# Swaps in a minibinder against a Flavobacteriaceae Impact N-terminal domain-containing protein

Target sequence: MEIEKDTYKTILKPSKEVLFKEKGSKFFGYAFPVSSEEEVKENIENLKKQHHSARHFCYAWQLGKSYEHYRANDDGEPSNSAGMPIYGQLQSFDVTNILVVAVRYFGGTKLGVGGLIQAYKTTAQMALETCKIVKRTIDETFLLKFEYPEMNTVMRIIKDEDLKLVHQKMELNCEFEIAVRKKEAERIFELFENTYKVKISNFQLPNSNTPNP

Starting binder, 75 residues: MKYDFDLDLSQFPNLSDEQKEFLENTQRGAKEYPFLTASDLEENFERGLDELGNMTEEQREDYLAAGRLIVAAMQ

The two are predicted to dock like this:
């Protein structure tokens, strides 16, 4: 049986601005937490306002808890000289939900494609090195429904299995929303399925597969 | 395919120091970064004609000859 990875690494706060200088060129580096292409666009636009005379806003981003989508952009630099080196650093640091931008002002750089690649790689590396990288789990969410007599049993299981209680609604009956690591999800589902007078179901929102907070 | 060619630039007597450095950086990049293509290198050399400034006819001829050999080694 193949066990799929249920963790990912990301950052929660933007990096510090870094500066790399090479042969008369200045490269400013930034890393931002992002969860959508819209957030990518917003961060790049903000940098363009801050650096209104810069010639190149080269970037790469990785999105998704399973690292399923990425983009690299050279923004007027020679093909594959900027975006791919930056993306290579995202891969090297093994991070997702992140945007790295390297901003280069004009100047007579005579580095050639190899020199530019090294400069963009170094700039991205420097930005990522200022970040606090955190590890997160990929979770499944389940809805538990039960009556008050079963409360102690449900709470004991949640405590014993170290489960995350994300939301609770206690009115005439009880509805708990729990988050369970993907690797443990099948086991935990069966545990509650076999629990007297407790109903468990997958938490399903009509738009849960769309990017919506 | 991995670029494993090391063109000896001393065989091009008219290259300036800037042209030599540019060409050496390009070879180093081709060796180290497998995502570079022959088309990327062609673009790199075309941009170098503009960015390396004024060239004598002999410097231009040597630059283009060296560039063609490097691109050929990618293919």
């Amino acid at each position: 049986m193949e066990i799929e990875k249920d963790t990912y690494k990301t950052i929660l706060k933007p990096s510090k601005e870094v500066l790399f200088k090479e042969k008369g060129s200045k490269f400013f580096g930034y890393a931002f937490p992002v969860s959508s292409e819209e957030e990518v666009k917003e961060n790049i636009e903000n940098l363009k306002k801050q650096h209104h005379s810069a010639r190149h806003f080269c970037y790469a981003w990785q999105l998704g808890k399973s690292y399923e989508h990425y983009r690299a952009n050279d923004d007027g630099e020679p093909s594959n000289s900027a975006g791919m080196p930056i993306y290579g650093q995202l891969q090297s640091f093994d991070v997702t939900n992140i945007l790295v931008v390297a901003v280069r002002y004009f100047g007579g750089t005579k580095l050639g494609v190899g020199g530019l690649i090294q400069a963009y790689k170094t700039t991205a590396q420097m930005a990522l090195e200022t970040c606090k990288i955190v590890k997160r789990t990929i979770d499944e969410t389940f809805l538990l429904k039960f009556e008050y007599p079963e409360m102690n049993t449900v709470m004991r299981i949640i405590k014993d299995e170290d489960l995350k209680l994300v939301h609770q609604k206690m009115e005439l009956n009880c509805e708990f929303e729990i988050a369970v690591r993907k690797k443990e999800a099948e086991r935990i589902f069966e545990l509650f399925e076999n629990t007297y007078k407790v109903k468990i179901s997958n938490f399903q929102l009509p738009n849960s597969n769309t990017p919506n907070p | 395919m991995k670029y494993d060619f090391d063109l000896d630039l001393s065989q091009f007597p008219n290259l300036s120091d800037e042209q030599k450095e540019f060409l050496e950086n390009t070879q180093r990049g081709a060796k180290e970064y497998p995502f570079l293509t022959a088309s990327d290198l062609e673009e790199n050399f075309e941009r170098g004609l503009d960015e390396l400034g004024n060239m004598t006819e002999e410097q231009r001829e040597d630059y283009l000859a060296a560039g063609r050999l490097i691109v050929a080694a990618m293919q």

All structures and binding outcomes here were computed, and none was measured.

## Glutamate in place of Leu36, glutamine in place of Leu52

Once these swaps were made, the predicted interaction was weaker than the starting design's. Binder loop residue Leu36 had rested against target Val113 and Ile117, and Leu52 against target Lys110. The variant could not be placed reliably. A charge beside that hydrophobic pair was a plausible cost, though neither swap was isolated.

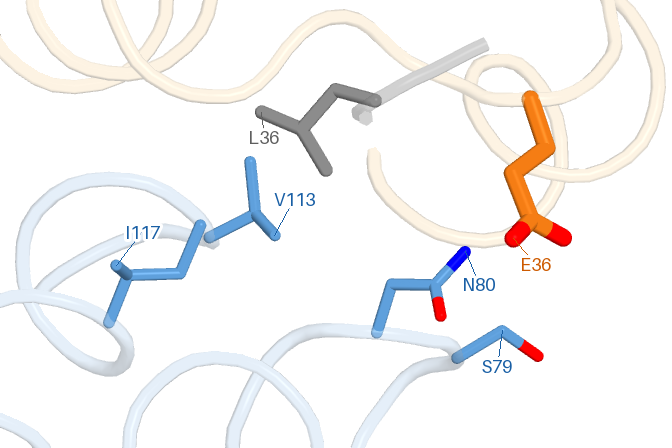
Glutamate in place of Leu36, overlaid on the earlier pose near target Val113 and Ile117, with the old side chain gray, the new orange and target residues blue. Throughout, dashed lines are the polar contacts of just the one model drawn; only those that persist from model to model count as bonds in the text.

## Glutamate in place of Asp6 and Asp40, asparagine in place of Tyr33

This variant's engagement with the target was predicted to fade. Binder Tyr33 had touched target Ile117 and hydrogen-bonded to target Gln118, while Asp40 in helix 2 had bonded to target Asn80. Asp6 had no consistent partner. No dependable pose emerged, so the lost ring and the longer acid at position 40 both remained suspects.

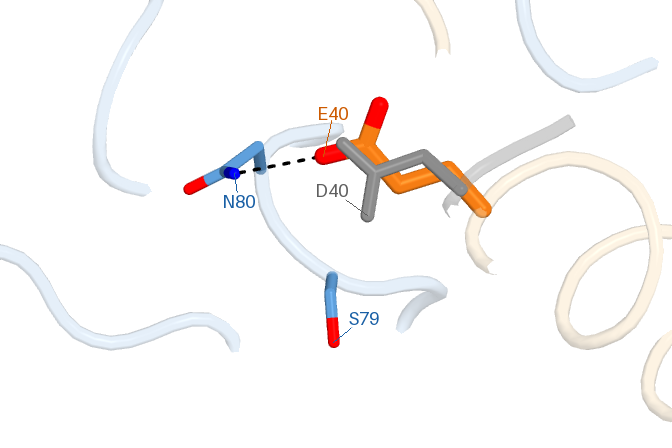
Glutamate in place of Asp40, beside target Ser79 and Asn80.

## Leucine in place of Glu18, histidine in place of Phe22

Carrying these helix 1 swaps, the binder was impaired in modelled binding. Glu18 had formed a salt bridge with target Lys110, and Phe22 had lain against target Lys110 and Gly112. The new contacts were uncertain, but leucine cannot pair with a charge, and histidine offers less hydrophobic surface than phenylalanine.

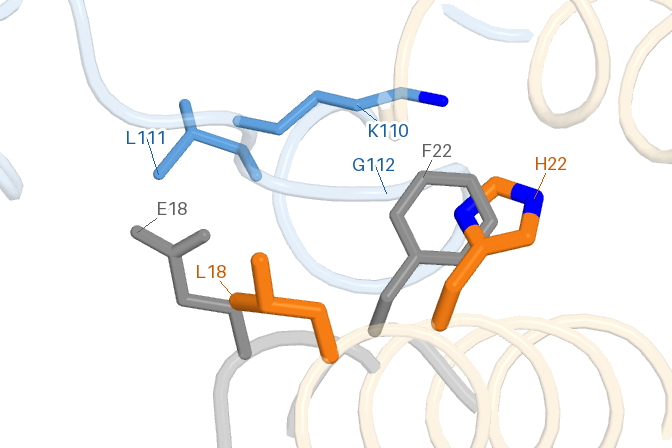
Histidine in place of Phe22 and leucine in place of Glu18, near target Lys110 to Gly112.

## Serine in place of Thr26, alanine in place of Ser39

This pair versus the starting design: stronger in prediction, making it the working design. Thr26 in helix 1 had packed against target Val113, whereas serine only grazed target Gly112 to Gly114. Binder position 39 had no lasting contact either way. Less bulk at 26 may have eased the fit, or alanine may have steadied helix 2.

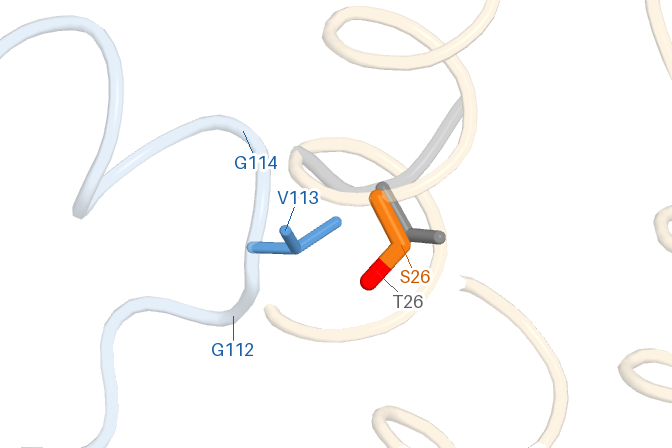
Serine in place of Thr26, beside target Gly112 to Gly114.

## Glutamate in place of Leu36, asparagine in place of Asp40

With these swaps, the binder was expected to be far weaker than the working design, and its placement was unresolved. Leu36 had covered target Val113 and Ile117, and Asp40 had met target Ser79 and bonded to target Asn80. Glutamate at 36 had now accompanied two losses, suggesting a preference for hydrocarbon, although neutralizing Asp40 could also have contributed.

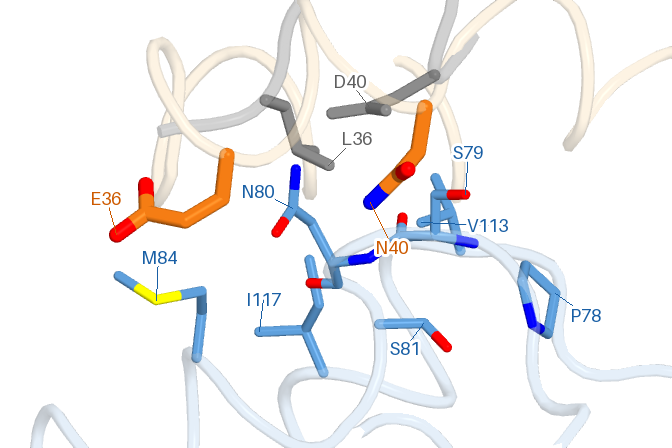
Glutamate in place of Leu36 and asparagine in place of Asp40, overlaid on the earlier pose near target Asn80, Val113 and Ile117.

## Aspartate in place of Glu21 and Phe35, asparagine in place of Asp40

Following these swaps, the target was predicted to be bound far worse, with no trustworthy pose. Binder Phe35 had nestled among target Asn80, Met84, Pro85 and Ile117, a mostly nonpolar patch that probably suited a small acid poorly. Glu21's salt bridge to target Lys23 and Asp40's bond to target Asn80 were also at risk.

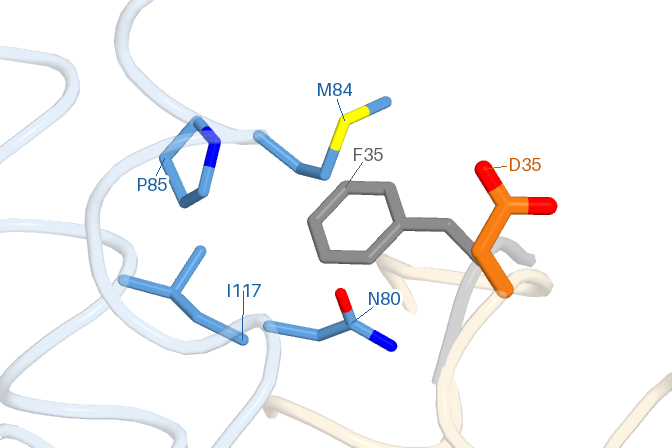
Aspartate in place of Phe35, among target Asn80, Met84, Pro85 and Ile117.

## Leucine in place of Asn44

Once this swap was made, the computed interaction was severely undermined. Asn44 in helix 2 had touched target Val113 and hydrogen-bonded to its backbone. Leucine is similar in size, but its side chain cannot make that bond. Although the variant had no reliable pose, this lone swap suggested that the amide mattered.

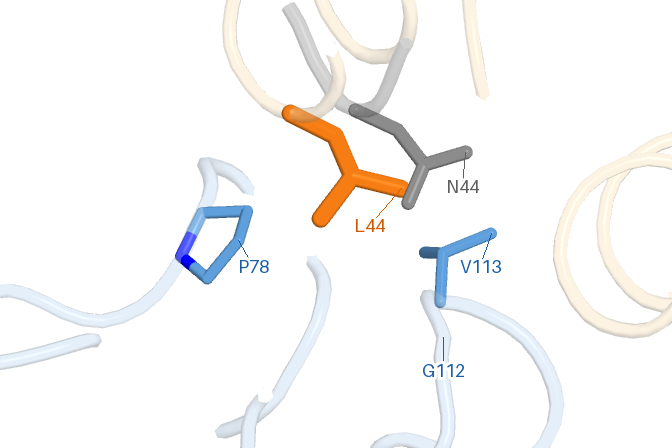
Leucine in place of Asn44, near target Pro78, Gly112 and Val113.

## Aspartate in place of Asn25

This variant's predicted engagement intensified, and it became the working design. Asn25 in helix 1 had bonded to the backbone of target Leu111. Aspartate instead lay against target Gly112 and made a backbone-to-backbone hydrogen bond with target Gly114. Binder Phe22 gained contact with target Leu111, and binder Arg47 moved its bond from the target's Gly76 backbone to that of Leu111. The benefit seemed to come from resettling along this target loop.

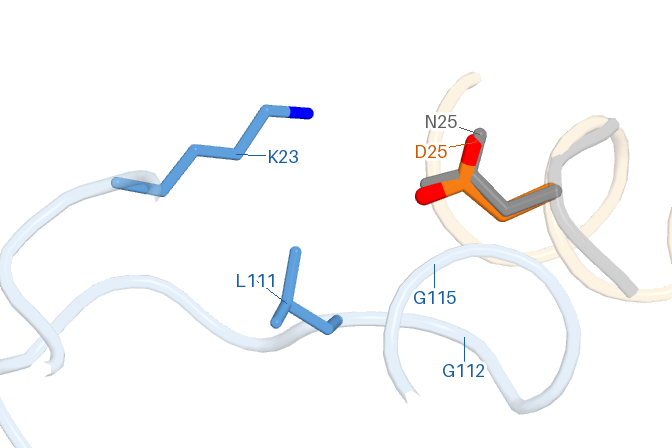
Aspartate in place of Asn25, near target Lys23, Leu111, Gly112 and Gly115.

## Tyrosine in place of Leu52

Carrying this swap, the binder was greatly impaired in predicted binding. Leu52 had leaned on target Lys110. The larger, more rigid ring may not have fitted there, but without a credible pose the contacts could not settle the cause.

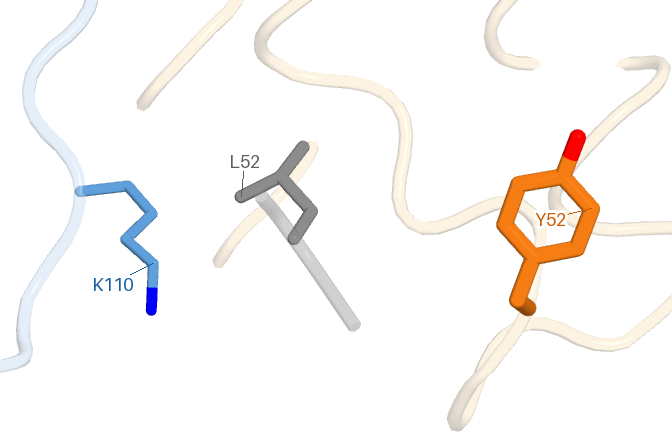
Tyrosine in place of Leu52, overlaid on the earlier pose beside target Lys110.

## Leucine in place of Phe22, lysine in place of Glu43, proline in place of Leu52

These swaps versus the working design: weaker, as modelled. Leu22 touched target Lys110 instead of target Leu111 and Gly112. Lys43 gave up glutamate's hydrogen bonds to target Ser79, and Pro52 lost touch with target Lys110. Binder Asn44 and Arg47 also lost their bonds to the target backbone, and new bonds from binder Asp25 and Asp40 apparently did not compensate.

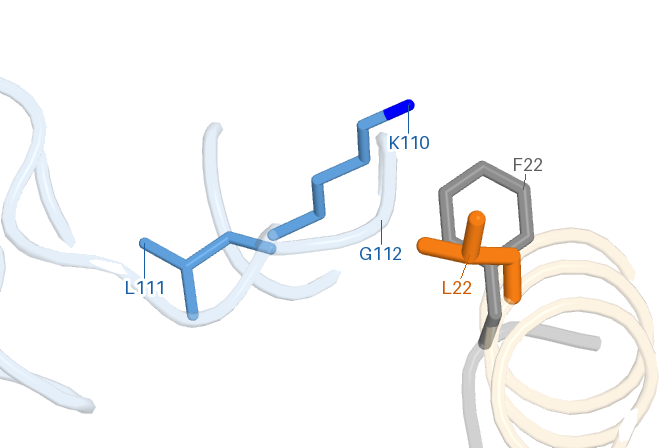
Leucine in place of Phe22, near target Lys110 to Gly112.

## Tryptophan in place of Tyr33

With this swap, the binder was expected to bind about as well as the working design, which kept tyrosine. Tryptophan retained contact with target Ile117 and reached target Lys121, but lost the bond to target Gln118. Binder Ser26 gained a bond to the target's Val113 backbone. Gains and losses seemed to balance.

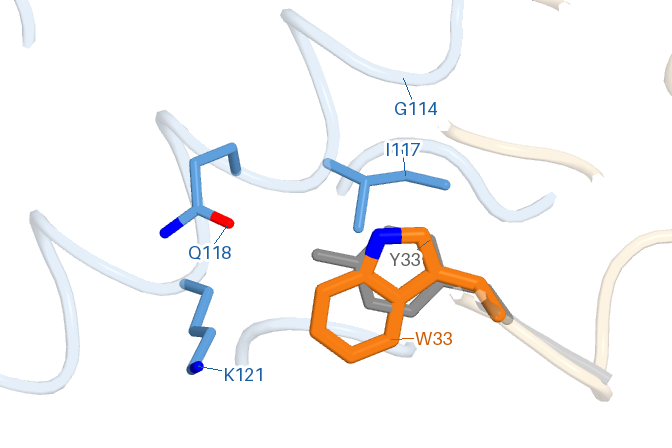
Tryptophan in place of Tyr33, near target Ile117, Gln118 and Lys121.

## Tyrosine in place of Glu43, tryptophan in place of Arg47, glutamine in place of Glu51

Following these helix 2 swaps, the target was predicted to be bound worse. Both rings touched target Pro78, and Trp47 reached target Leu116, but the old side chains' bonds to target Ser79 and Leu111 disappeared. Gln51 stayed against target Lys110 and added a backbone hydrogen bond. Aromatic packing seemed a poor substitute for the lost polar contacts.

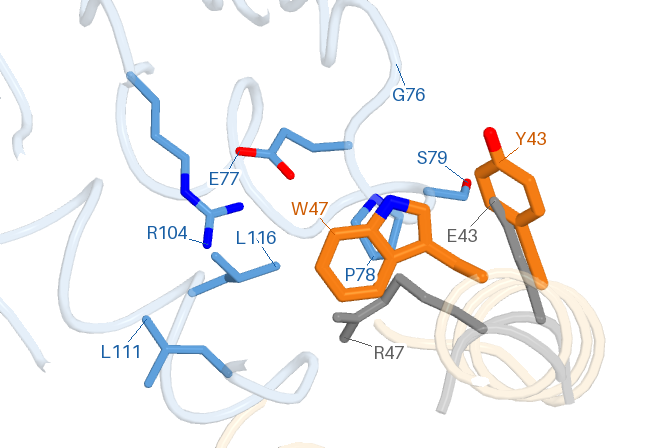
Tryptophan in place of Arg47 and tyrosine in place of Glu43, near target Pro78, Ser79, Leu111 and Leu116.

## Alanine in place of Glu43, aspartate in place of Arg47

Once these swaps were made, the modelled interaction was undermined. Ala43 merely brushed target Ser79. Asp47 formed a salt bridge with target Lys110 but lacked arginine's bond to the target's Leu111 backbone. Again, the original hydrogen bonds appeared more valuable, though the two positions were not separated.

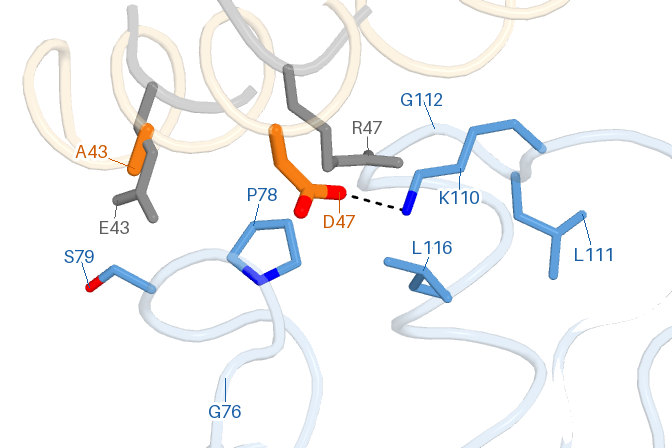
Aspartate in place of Arg47 and alanine in place of Glu43, near target Pro78, Ser79, Lys110 and Leu111.

## Tyrosine in place of Phe22, glutamine in place of Asp25, lysine in place of Ser26

This variant's computed engagement faded sharply, and no convincing pose was found. The original residues had lined the target from Leu111 to Gly114. Every replacement was larger, so crowding against this glycine-rich stretch was a reasonable explanation.

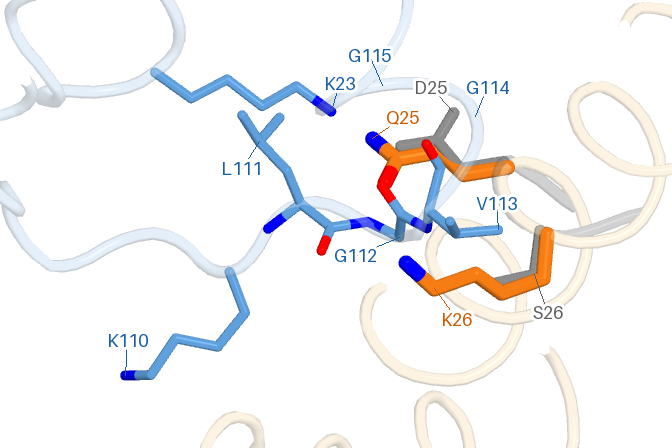
Glutamine in place of Asp25 and lysine in place of Ser26, overlaid on the earlier pose near target Lys110 to Gly115.

## Arginine in place of Met1, alanine in place of Ser26 and Met74

Carrying these swaps, the binder was greatly improved in predicted binding and became the working design. Binder positions 1 and 74 had no persistent target contact before or after, and Ala26 gave up serine's faint ones. Binder Asp25 gained bonds to the backbone of target Val113 and Gly114, while Glu21 lost its salt bridge to target Lys23 and Phe22 left target Leu111. A smaller residue at 26 may have let its neighbour seat better, but the distant swaps could also have helped.

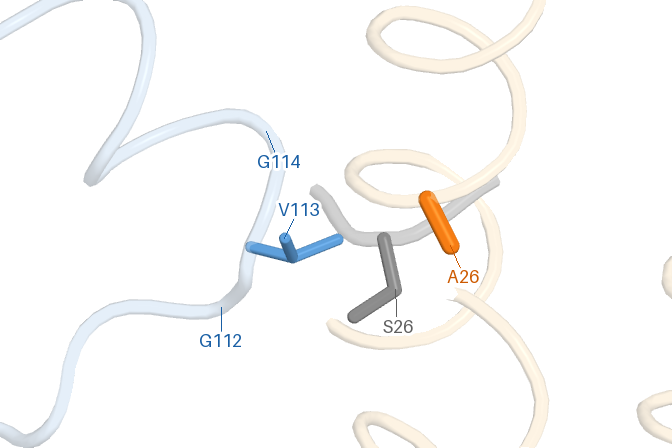
Alanine in place of Ser26, beside target Gly112 to Gly114.

## Glutamine in place of Tyr33

This swap versus the working design: far weaker in prediction. Tyr33 had packed against target Ile117 and Lys121 and bonded to target Gln118, whereas glutamine kept only the first contact. Since tryptophan had been tolerated without the bond, a broad aromatic face was probably what mattered.

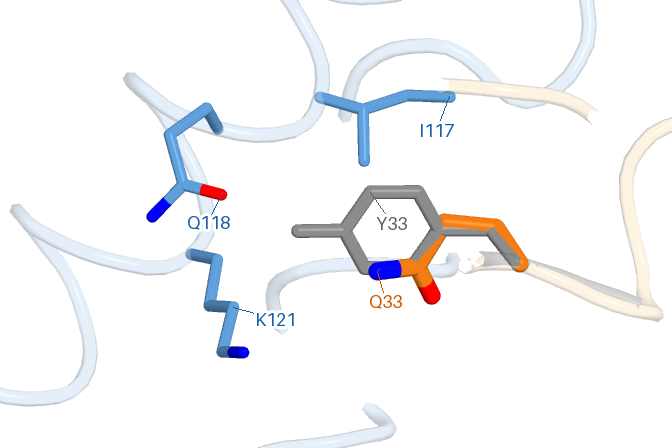
Glutamine in place of Tyr33, near target Ile117, Gln118 and Lys121.

## The swaps carried forward

The best design had arginine in place of Met1, aspartate in place of Asn25, and alanine in place of Thr26, Ser39 and Met74. Its predicted binding was far better than at the start, with a confidently modelled interface.

Final sequence: RKYDFDLDLSQFPNLSDEQKEFLEDAQRGAKEYPFLTAADLEENFERGLDELGNMTEEQREDYLAAGRLIVAAAQ

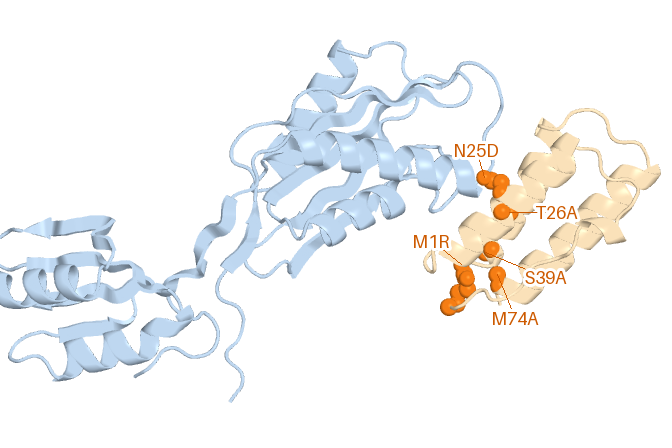
The final complex, with the target pale blue, the binder pale orange and side chains that differ from the start as orange spheres.

## What the predictions favored

Along the target backbone from Gly112 to Gly115, the predictions favored aspartate at binder position 25, a small neighbour such as alanine at 26, and asparagine at 44 to bond with target Val113. Around target Ile117, they favored an aromatic ring at binder position 33 and, judging from combined swaps, hydrophobic Phe35 and Leu36.

Combined swaps also supported keeping binder Phe22 against target Gly112, and binder Asp40, Glu43 and Arg47 as hydrogen-bond partners for target Asn80, Ser79 and Leu111, respectively. On the binder, the predictions argued against acids at 35 and 36, bulk around 25 and 26, tyrosine at 52, and trading helix 2's hydrogen bonds for hydrophobic surface.